Engineer: The target is a PPM-type phosphatase domain-containing protein from Bacteroidota, possibly just one domain of it. The site spans helices, strands and neighbouring loops.

The target sequence is: MENMTDDKNFFILYKPKDIVSGDFYYALAHKPKHSTNELFYICTADCTGHGVPGALMSMLGISNLNESIIEKDVYEPHEILNHVRTGIIESLDSEDKNEENKDGMDCVLCAFDFKNNKLEFAAANNPLWIYRNGEMIEFKPDKMPVGKYHGELNSFTKQQVDLQKGDIVYSFTDGFADQFGGEKGKKFKYKPFQEILKKNAHQSMEEQKKILDTVFENWKGDLEQVDDVLVIGVKI

The starting minibinder, 83 residues long, is: GEDKFVIHANILNTEEEKEEFLKIMVDGIAEEIAKRYKSFLDNAYSPKNPKTEKQKLKLLERLIRFLKAMKKIYNVLKQVLSQ

Backbone model:
């Protein structure tokens, strides 16, 4: 089967709640027309709504990402998110204000330039974490979704990182941290989630995926899965 | 590295899962189209707030943009099911 299974340089933990999902990941190797370098795009996204509404938004999100990157050659993550936001808003524009539940996604869009060891990214409501030298560095998102928003619609922020060998870039949706479990049926929360990643960052990508899956399932126990779970790690 | 590849969500492992997914998505798309068409009719032909022909055209343009979005979703759906 798969020459394209999870590589030793990354893992994807994807545990959908149902057959349809509002979470998605997007991966694309693309050489912008005005660049000598191929960029590796990875997006993790949590779309508004659950069930069918979320799945429709996720597919619209994927379509707009393809249009922006492949068709329009918009190659910088912050400009891609600006372009996707415009497409979503225009597509879903309605006289009926009750349609607000389908107004976008929270996401992180990364563009890896492995040749030059550079990462450019844009983040909508979801942070990006980079593990480096025993520490987890948090990059804060813009506090707005990709989509309709009642606040000011500013441009997404261009964020850049010079990557170092051994760095691990983590992006994720909120399903892991929001899962109820344990003896008292409480949320897992982000601080313990970050600690599990830090403690296991020395392990192979495959082992980190297995550990996260085991930790999640043991935490959840017999409880119902609350939301889709999506965690991606990329080792430099 | 030379080859482009795209990985989408909604990994469907069995034909049964694909069939169930397709049914849910077709029904969902149909429902959303019906809601938007009803909204268009209610706004464009409201007896309480009559619209000029120019205003009706603008409402129709919004509906057409929405239908184009549904076509985009359909194209992604086909891609997901062909994997």
């Amino acid at each position: 089967m798969e020459n394209m299974t999870d590589d030793k340089n990354f893992f994807i933990l994807y545990k959908p709640k149902d057959i349809v999902s509002g979470d998605f990941y997007y991966a694309l190797a693309h050489k912008p027309k005005h660049s000598t370098n191929e960029l590796f795009y990875i997006c993790t996204a949590d779309c508004t709504g659950h069930g069918v509404p979320g799945a429709l938004m996720s597919m619209l999100g994927i379509s707009n990402l393809n249009e922006s990157i492949i068709e329009k050659d918009v190659y910088e993550p912050h400009e891609i998110l600006n372009h996707v936001r415009t497409g979503i808003i225009e597509s879903l524009d309605s006289e009926d204000k009750n349609e607000e539940n389908k107004d976008g996604m929270d996401c992180v869009l990364c563009a890896f330039d492995f040749k030059n060891n550079k990462l450019e990214f844009a983040a909508a409501n979801n942070p990006l974490w980079i593990y480096r030298n025993g520490e987890m560095i948090e990059f804060k998102p813009d506090k707005m979704p990709v989509g309709k928003y009642h606040g000011e619609l500013n441009s997404f922020t261009k964020q850049q990182v010079d990557l170092q060998k051994g760095d691990i870039v983590y992006s994720f949706t909120d399903g892991f941290a929001d899962q109820f479990g344990g003896e008292k049926g409480k949320k897992f929360k982000y601080k313990p989630f970050q600690e599990i990643l830090k403690k296991n960052a020395h392990q192979s990508m495959e082992e980190q995926k297995k550990i996260l899956d085991t930790v999640f399932e043991n935490w959840k126990g017999d409880l119902e899965q609350v939301d889709d779970v999506l965690v991606i790690g990329v080792k430099i | 590295g030379e080859d482009k590849f795209v990985i989408h969500a909604n990994i469907l492992n069995t034909e049964e899962e694909k069939e169930e997914f397709l049914k849910i998505m077709v029904d969902g798309i149909a429902e959303e189209i019906a809601k938007r068409y009803k909204s268009f009719l209610d706004n464009a032909y409201s007896p309480k707030n009559p619209k000029t022909e120019k205003q009706k055209l603008k409402l129709l343009e919004r509906l057409i943009r929405f239908l184009k979005a549904m076509k985009k979703i359909y194209n992604v759906l086909k891609q997901v099911l062909s994997q």

How does it sit on the target?

Analyst: It uses a strand, the loop after it and two helices. All structures and outcomes here are computed predictions, untested by experiment.

Engineer: What does His8Gly + Asn10Ala do to the starting binder?

Analyst: Predicted affinity rises, and this mutant becomes the working design. In the strand, His8 only grazes target Tyr25 and Ile62, whereas Gly8 forms a backbone-to-backbone hydrogen bond with Tyr25. In the loop, position 10 trades a hydrogen bond to target Ser21's backbone for a backbone bond to target Tyr14. Smaller side chains may let the backbones meet, though neither mutation can be credited separately.

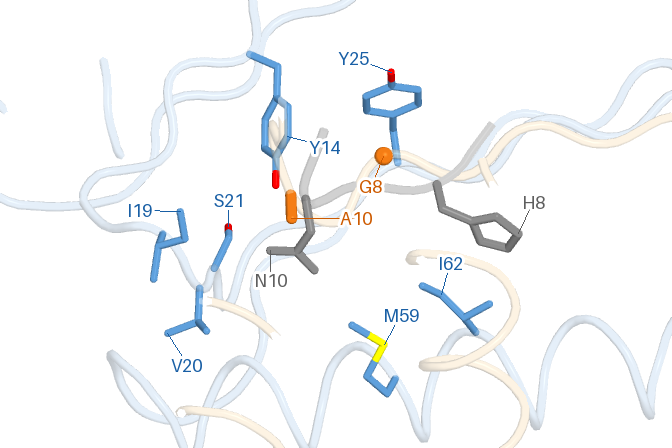
His8Gly + Asn10Ala near target Tyr14, Ser21 and Tyr25, with old side chains gray, new ones orange and target residues blue. In every panel, a dashed line is a polar contact in that particular model; the text counts only contacts that most of the models share.

Engineer: What about Glu17Lys + Phe21Asp, in the first helix?

Analyst: It ranks far worse than the working design. Lys17 loses the glutamate's contact with target Ile19, and Asp21 keeps Ile19 but loses target Val20. The binder's loop also gives up contacts with target Tyr14 and Pro16.

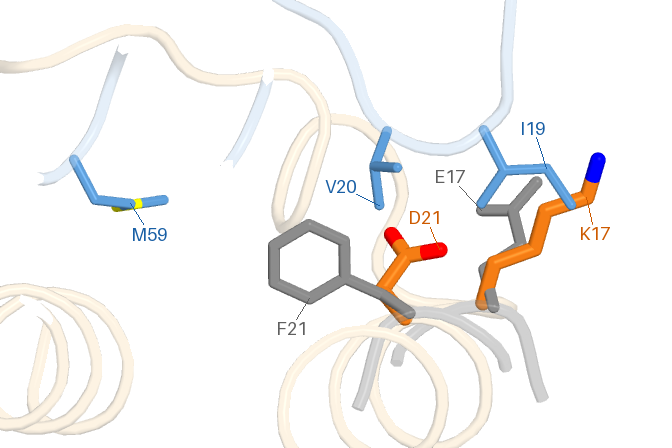
Glu17Lys + Phe21Asp beside target Ile19, Val20 and Met59.

Engineer: And Arg36Ile + Leu59Asn, one in each helix?

Analyst: Predicted affinity falls. Arg36 hydrogen-bonds to the backbone of target Leu92 and Asp93, which an isoleucine side chain cannot do. Leu59 rests against target Glu95, while Asn59 hardly reaches it, and binder Phe66 loses target Leu92. Either mutation could be responsible.

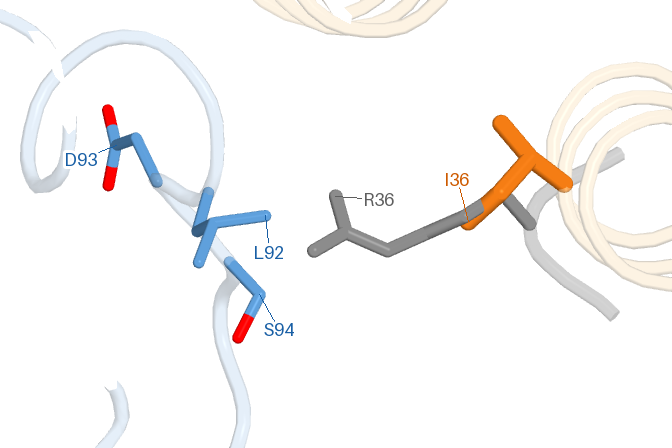
Arg36Ile with target Leu92, Asp93 and Ser94.

Engineer: How does Phe21Asp fare alone?

Analyst: Predicted affinity falls sharply, so this mutation suffices for a large loss. Contact with target Val20 disappears again, as does the hold of binder Ala9 and Ile11 on target Tyr14, and of Ile11 on target Pro16. A small, charged carboxylate probably suits this hydrophobic patch poorly, and the ring may also support the loop.

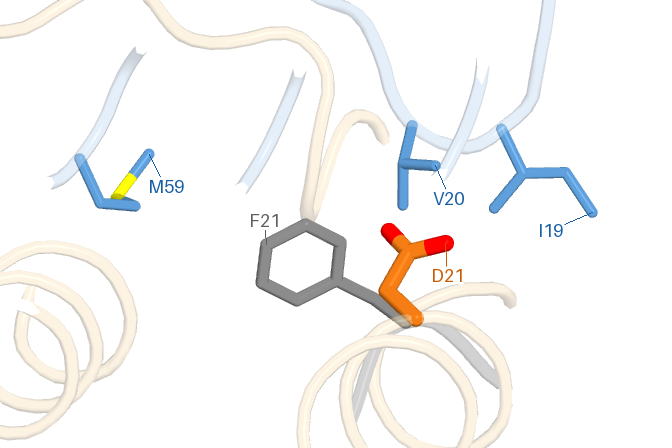
Phe21Asp beside target Ile19, Val20 and Met59.

Engineer: What happens with Leu63Phe, in the second helix?

Analyst: It ranks about the same and is not kept. Neither side chain touches the target consistently, and a new contact between binder Ala69 and target Ser91 brings no evident benefit.

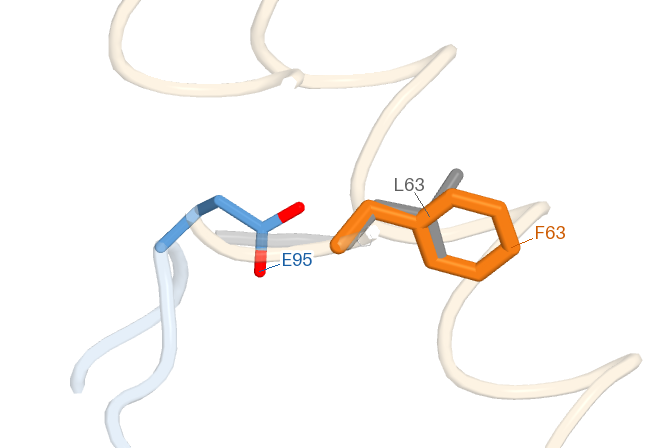
Leu63Phe with target Glu95.

Engineer: And Ile7Gln + Ile73Met?

Analyst: This mutant ranks worse. Strand position 7 still meets target Ile62, and position 73, in the second helix, still meets target Leu56, Met59 and Leu60. Binder Arg65 loses its salt bridge to target Asp93. Polar glutamine or flexible methionine may fit these hydrophobic surfaces less well than isoleucine.

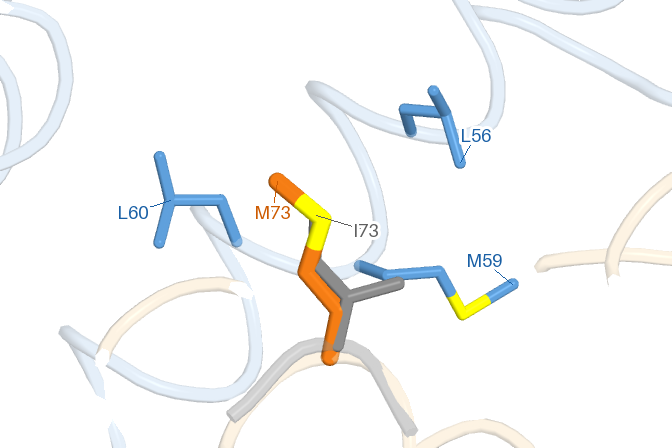
Ile73Met among target Leu56, Met59 and Leu60.

Engineer: What does Val76Met do, further along that helix?

Analyst: Predicted affinity falls. Both residues touch target Met59, Ile62 and Ser63, but the surroundings change. Binder Ala69 and Lys72 gain target Leu60, while binder Leu12 loses target Ile19 and binder Met25 loses target Met59. The longer side chain may shift how the binder sits.

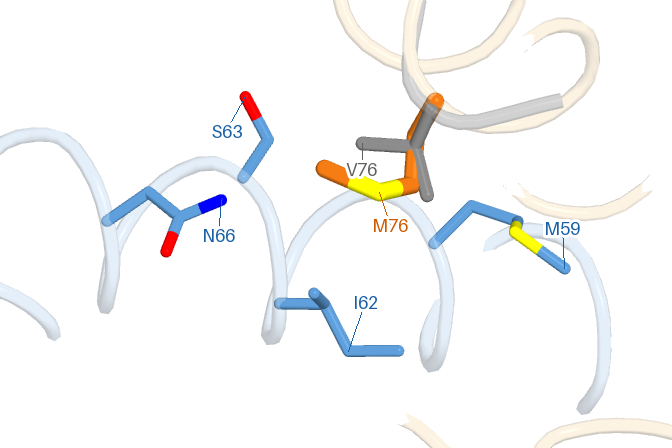
Val76Met with target Met59, Ile62, Ser63 and Asn66.

Engineer: How about Val76Leu?

Analyst: It also ranks worse than the working design. Leucine keeps target Met59 and Ile62 but loses Ser63, and binder Met25 again parts from Met59. Hydrophobicity alone seems insufficient here; valine's compact shape probably matters.

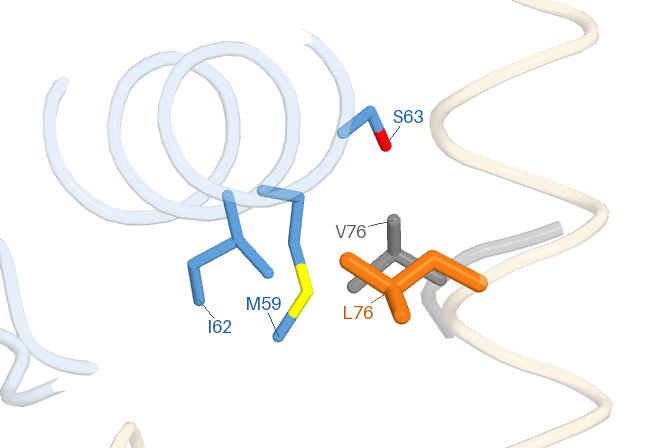
Val76Leu against target Met59, Ile62 and Ser63.

Engineer: What comes of the charge reversal Lys54Glu?

Analyst: Predicted affinity is essentially unchanged, so lysine stays. This second-helix position has no stable target contact with either charge, which likely explains the indifference.

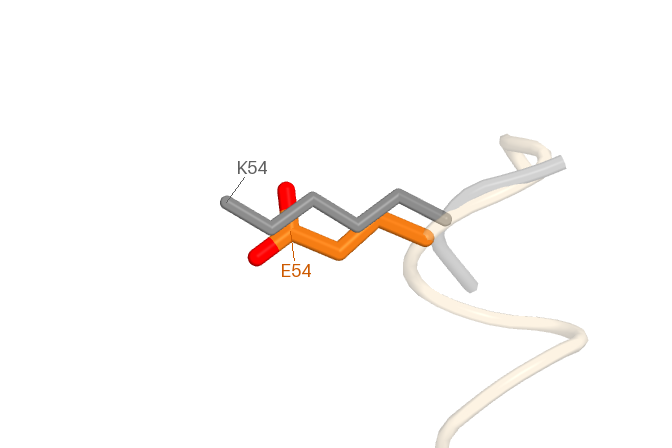
Lys54Glu, with no target residue close enough to draw.

Engineer: And Ala10Met, back in the loop?

Analyst: It ranks far worse. The backbone hydrogen bond to target Tyr14 survives, so the contacts don't explain the drop. One possibility is that the loop has little room for a long side chain.

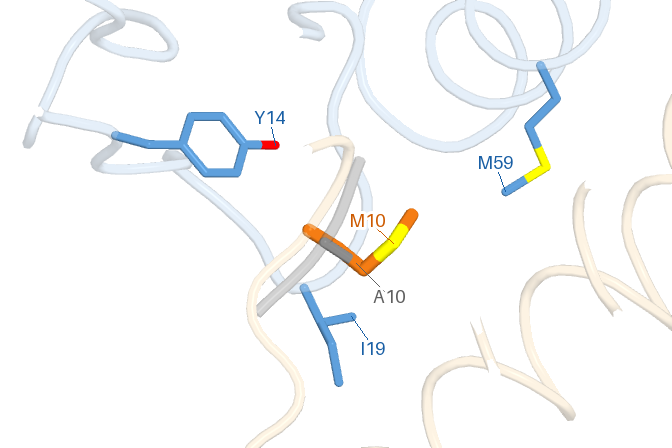
Ala10Met near target Tyr14, Ile19 and Met59.

Engineer: How does Gly8Met + Met25Trp compare?

Analyst: Predicted affinity falls steeply. Met8 keeps the backbone bond to target Tyr25 and adds packing against it and target Tyr14. In the first helix, Trp25 touches target Val20, Ala55, Leu56 and Met59, just as methionine does. Both mutations add bulk, so crowding is plausible at either place. Extra contacts need not mean a better fit.

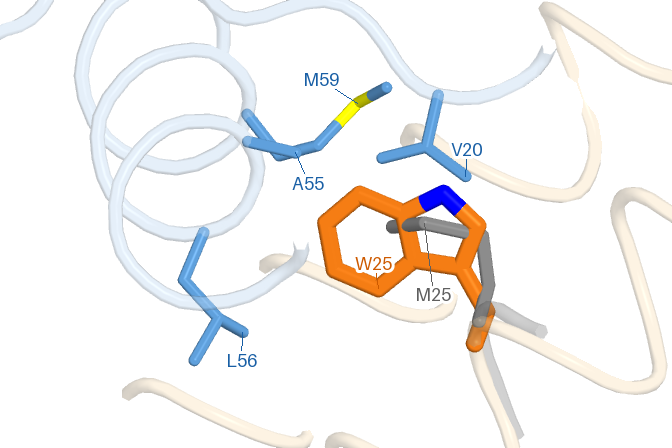
Met25Trp among target Val20, Ala55, Leu56 and Met59.

Engineer: What about Glu20Leu, in the first helix?

Analyst: The ranking holds about level, and glutamate stays. Glu20 lies against target Ile19, whereas leucine only brushes it, suggesting that this contact contributes little.

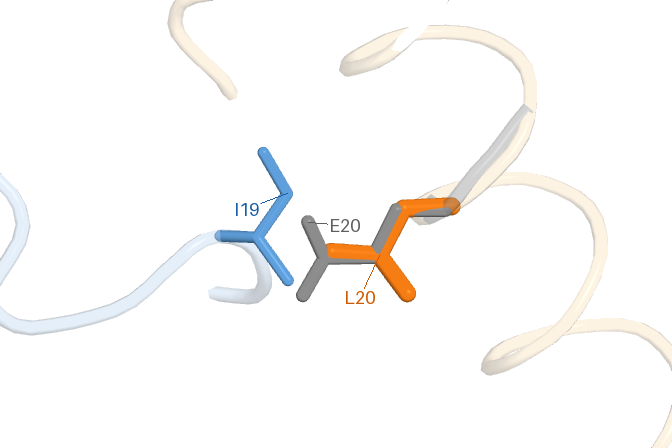
Glu20Leu beside target Ile19.

Engineer: And Phe5Leu, in the strand?

Analyst: It ranks better and becomes the working design. Phe5 contacts target Leu28, while Leu5 reaches both Leu28 and target Tyr26. The smaller, branched side chain may nestle against the target's strand more easily than a flat ring.

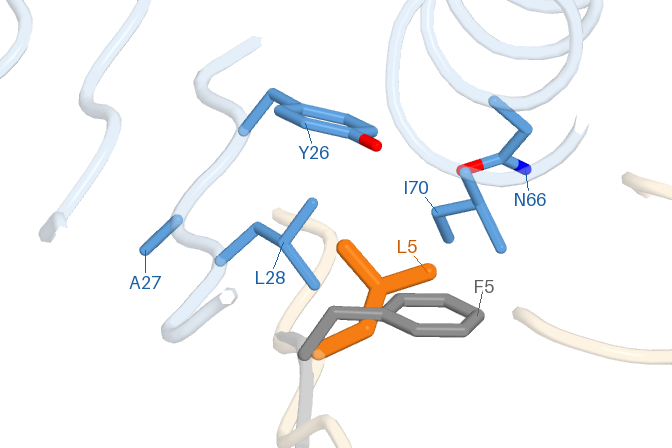
Phe5Leu with target Tyr26, Ala27 and Leu28.

Engineer: What does Gly28Ala + Ile73Met do on that background?

Analyst: Predicted affinity falls. In the first helix, Ala28 firms up glycine's faint contact with target Leu56, and Met73 keeps isoleucine's partners. However, binder Met25 and Val80 lose target Met59, and binder Arg65 loses its hydrogen bond to target Glu90's backbone. Both mutants containing Ile73Met rank worse, which casts suspicion on it without isolating it.

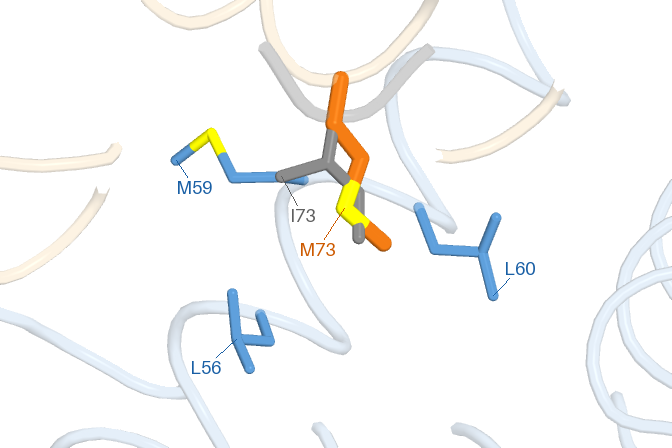
Ile73Met against target Leu56, Met59 and Leu60.

Engineer: How does Lys4His + Leu12Arg fare?

Analyst: It ranks worse. His4 retains the strand's backbone bond to target Ala29 and adds contact with target Met1. In the loop, Arg12 loses leucine's packing against target Ile19, and binder Ala9 and Arg36 lose hydrogen bonds to target Tyr14 and Leu92, respectively. A charge in place of the hydrophobic leucine may be the cost, but histidine could contribute.

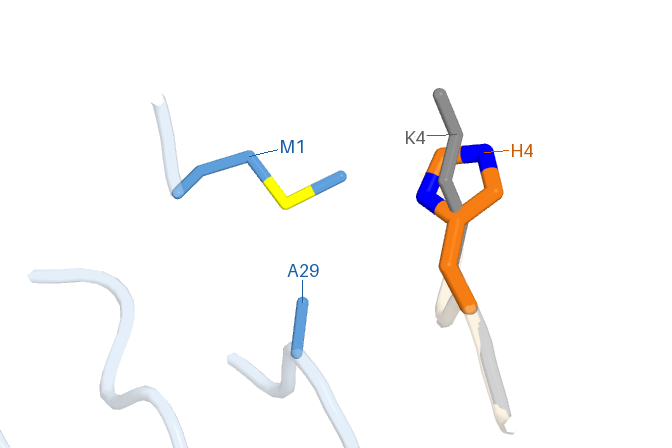
Lys4His near target Met1 and Ala29.

Engineer: And Ala10Asn + Ile73Val?

Analyst: Predicted affinity falls with this pair. Asn10 keeps the bond to target Tyr14, touches target Pro16 and Ile19, and hydrogen-bonds to the target backbone at Asp18 and Ile19. The shorter Val73 no longer reaches target Leu56. Lost hydrophobic packing, a crowded loop or both may outweigh the new bonds.

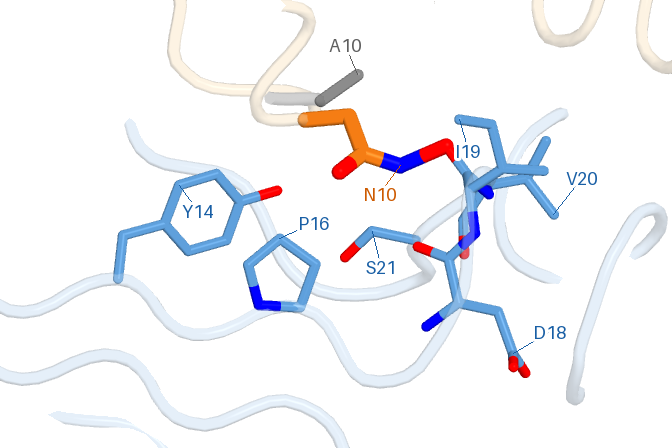
Ala10Asn with target Tyr14, Pro16, Asp18 and Ile19.

Engineer: What happens with Val76Gln?

Analyst: The mutant ranks worse. Glutamine gains a hydrogen bond to target Asn66 but loses target Ser63, and binder Met25 loses target Met59. That Met25 contact disappears with all three larger replacements, suggesting a size limit at position 76 regardless of polarity.

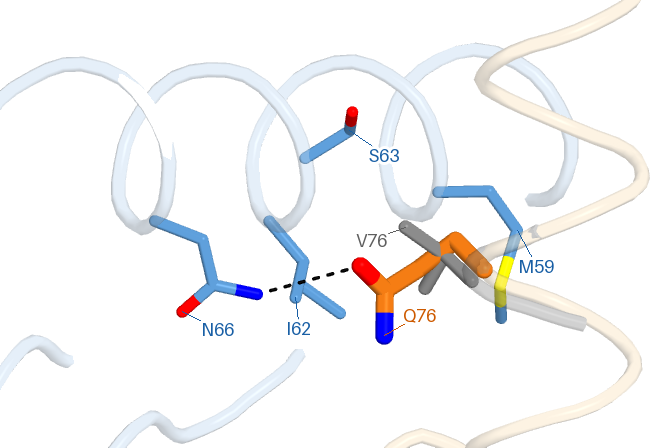
Val76Gln beside target Met59, Ile62, Ser63 and Asn66.

Engineer: How about Lys72Ser, in the second helix?

Analyst: Predicted affinity hardly moves, and lysine stays. Serine gives up the salt bridge to target Glu67 and only skims target Ser63, so that bridge appears dispensable.

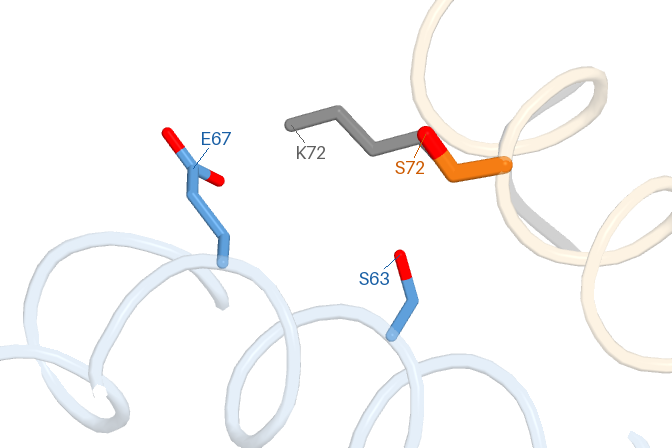
Lys72Ser with target Ser63 and Glu67.

Engineer: Which design ranks best overall?

Analyst: The one carrying Phe5Leu + His8Gly + Asn10Ala. It ranks far better than the start, and its interface is predicted with confidence.

Its sequence is: GEDKLVIGAAILNTEEEKEEFLKIMVDGIAEEIAKRYKSFLDNAYSPKNPKTEKQKLKLLERLIRFLKAMKKIYNVLKQVLSQ

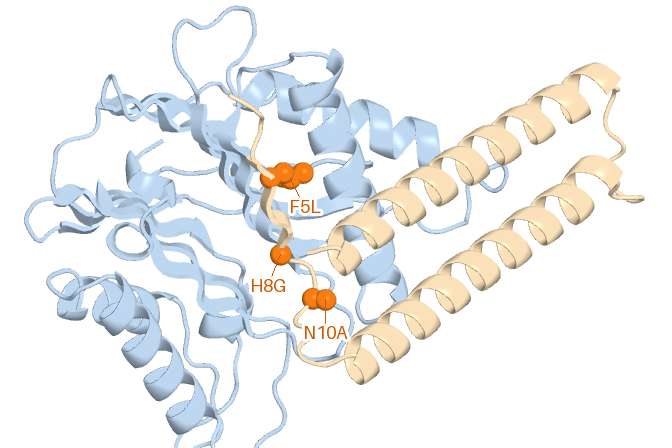
The whole final complex, with the target pale blue, the binder pale orange and side chains that differ from the start as orange spheres.

Engineer: So what does this target want from a binder?

Analyst: The predictions favor a strand whose positions 4, 6 and 8 pair with the backbone of target Ala29, Ala27 and Tyr25, with leucine at 5 and small residues at 8 and 10. They also favor well-fitted hydrophobic side chains: binder Phe21 against target Ile19 and Val20, and compact binder Val76 against target Met59 and Ile62.

Paired mutations give less direct support for keeping the binder's hydrophobic Ile7, Leu12, Met25 and Ile73, along with Arg36 for hydrogen bonds to the target backbone. Binder positions 20, 54, 63 and 72 tolerate the replacements tried. The clearest things to avoid, by these predictions, are aspartate at 21, a long side chain at 10 and residues larger than valine at 76, even when one offers an extra hydrogen bond.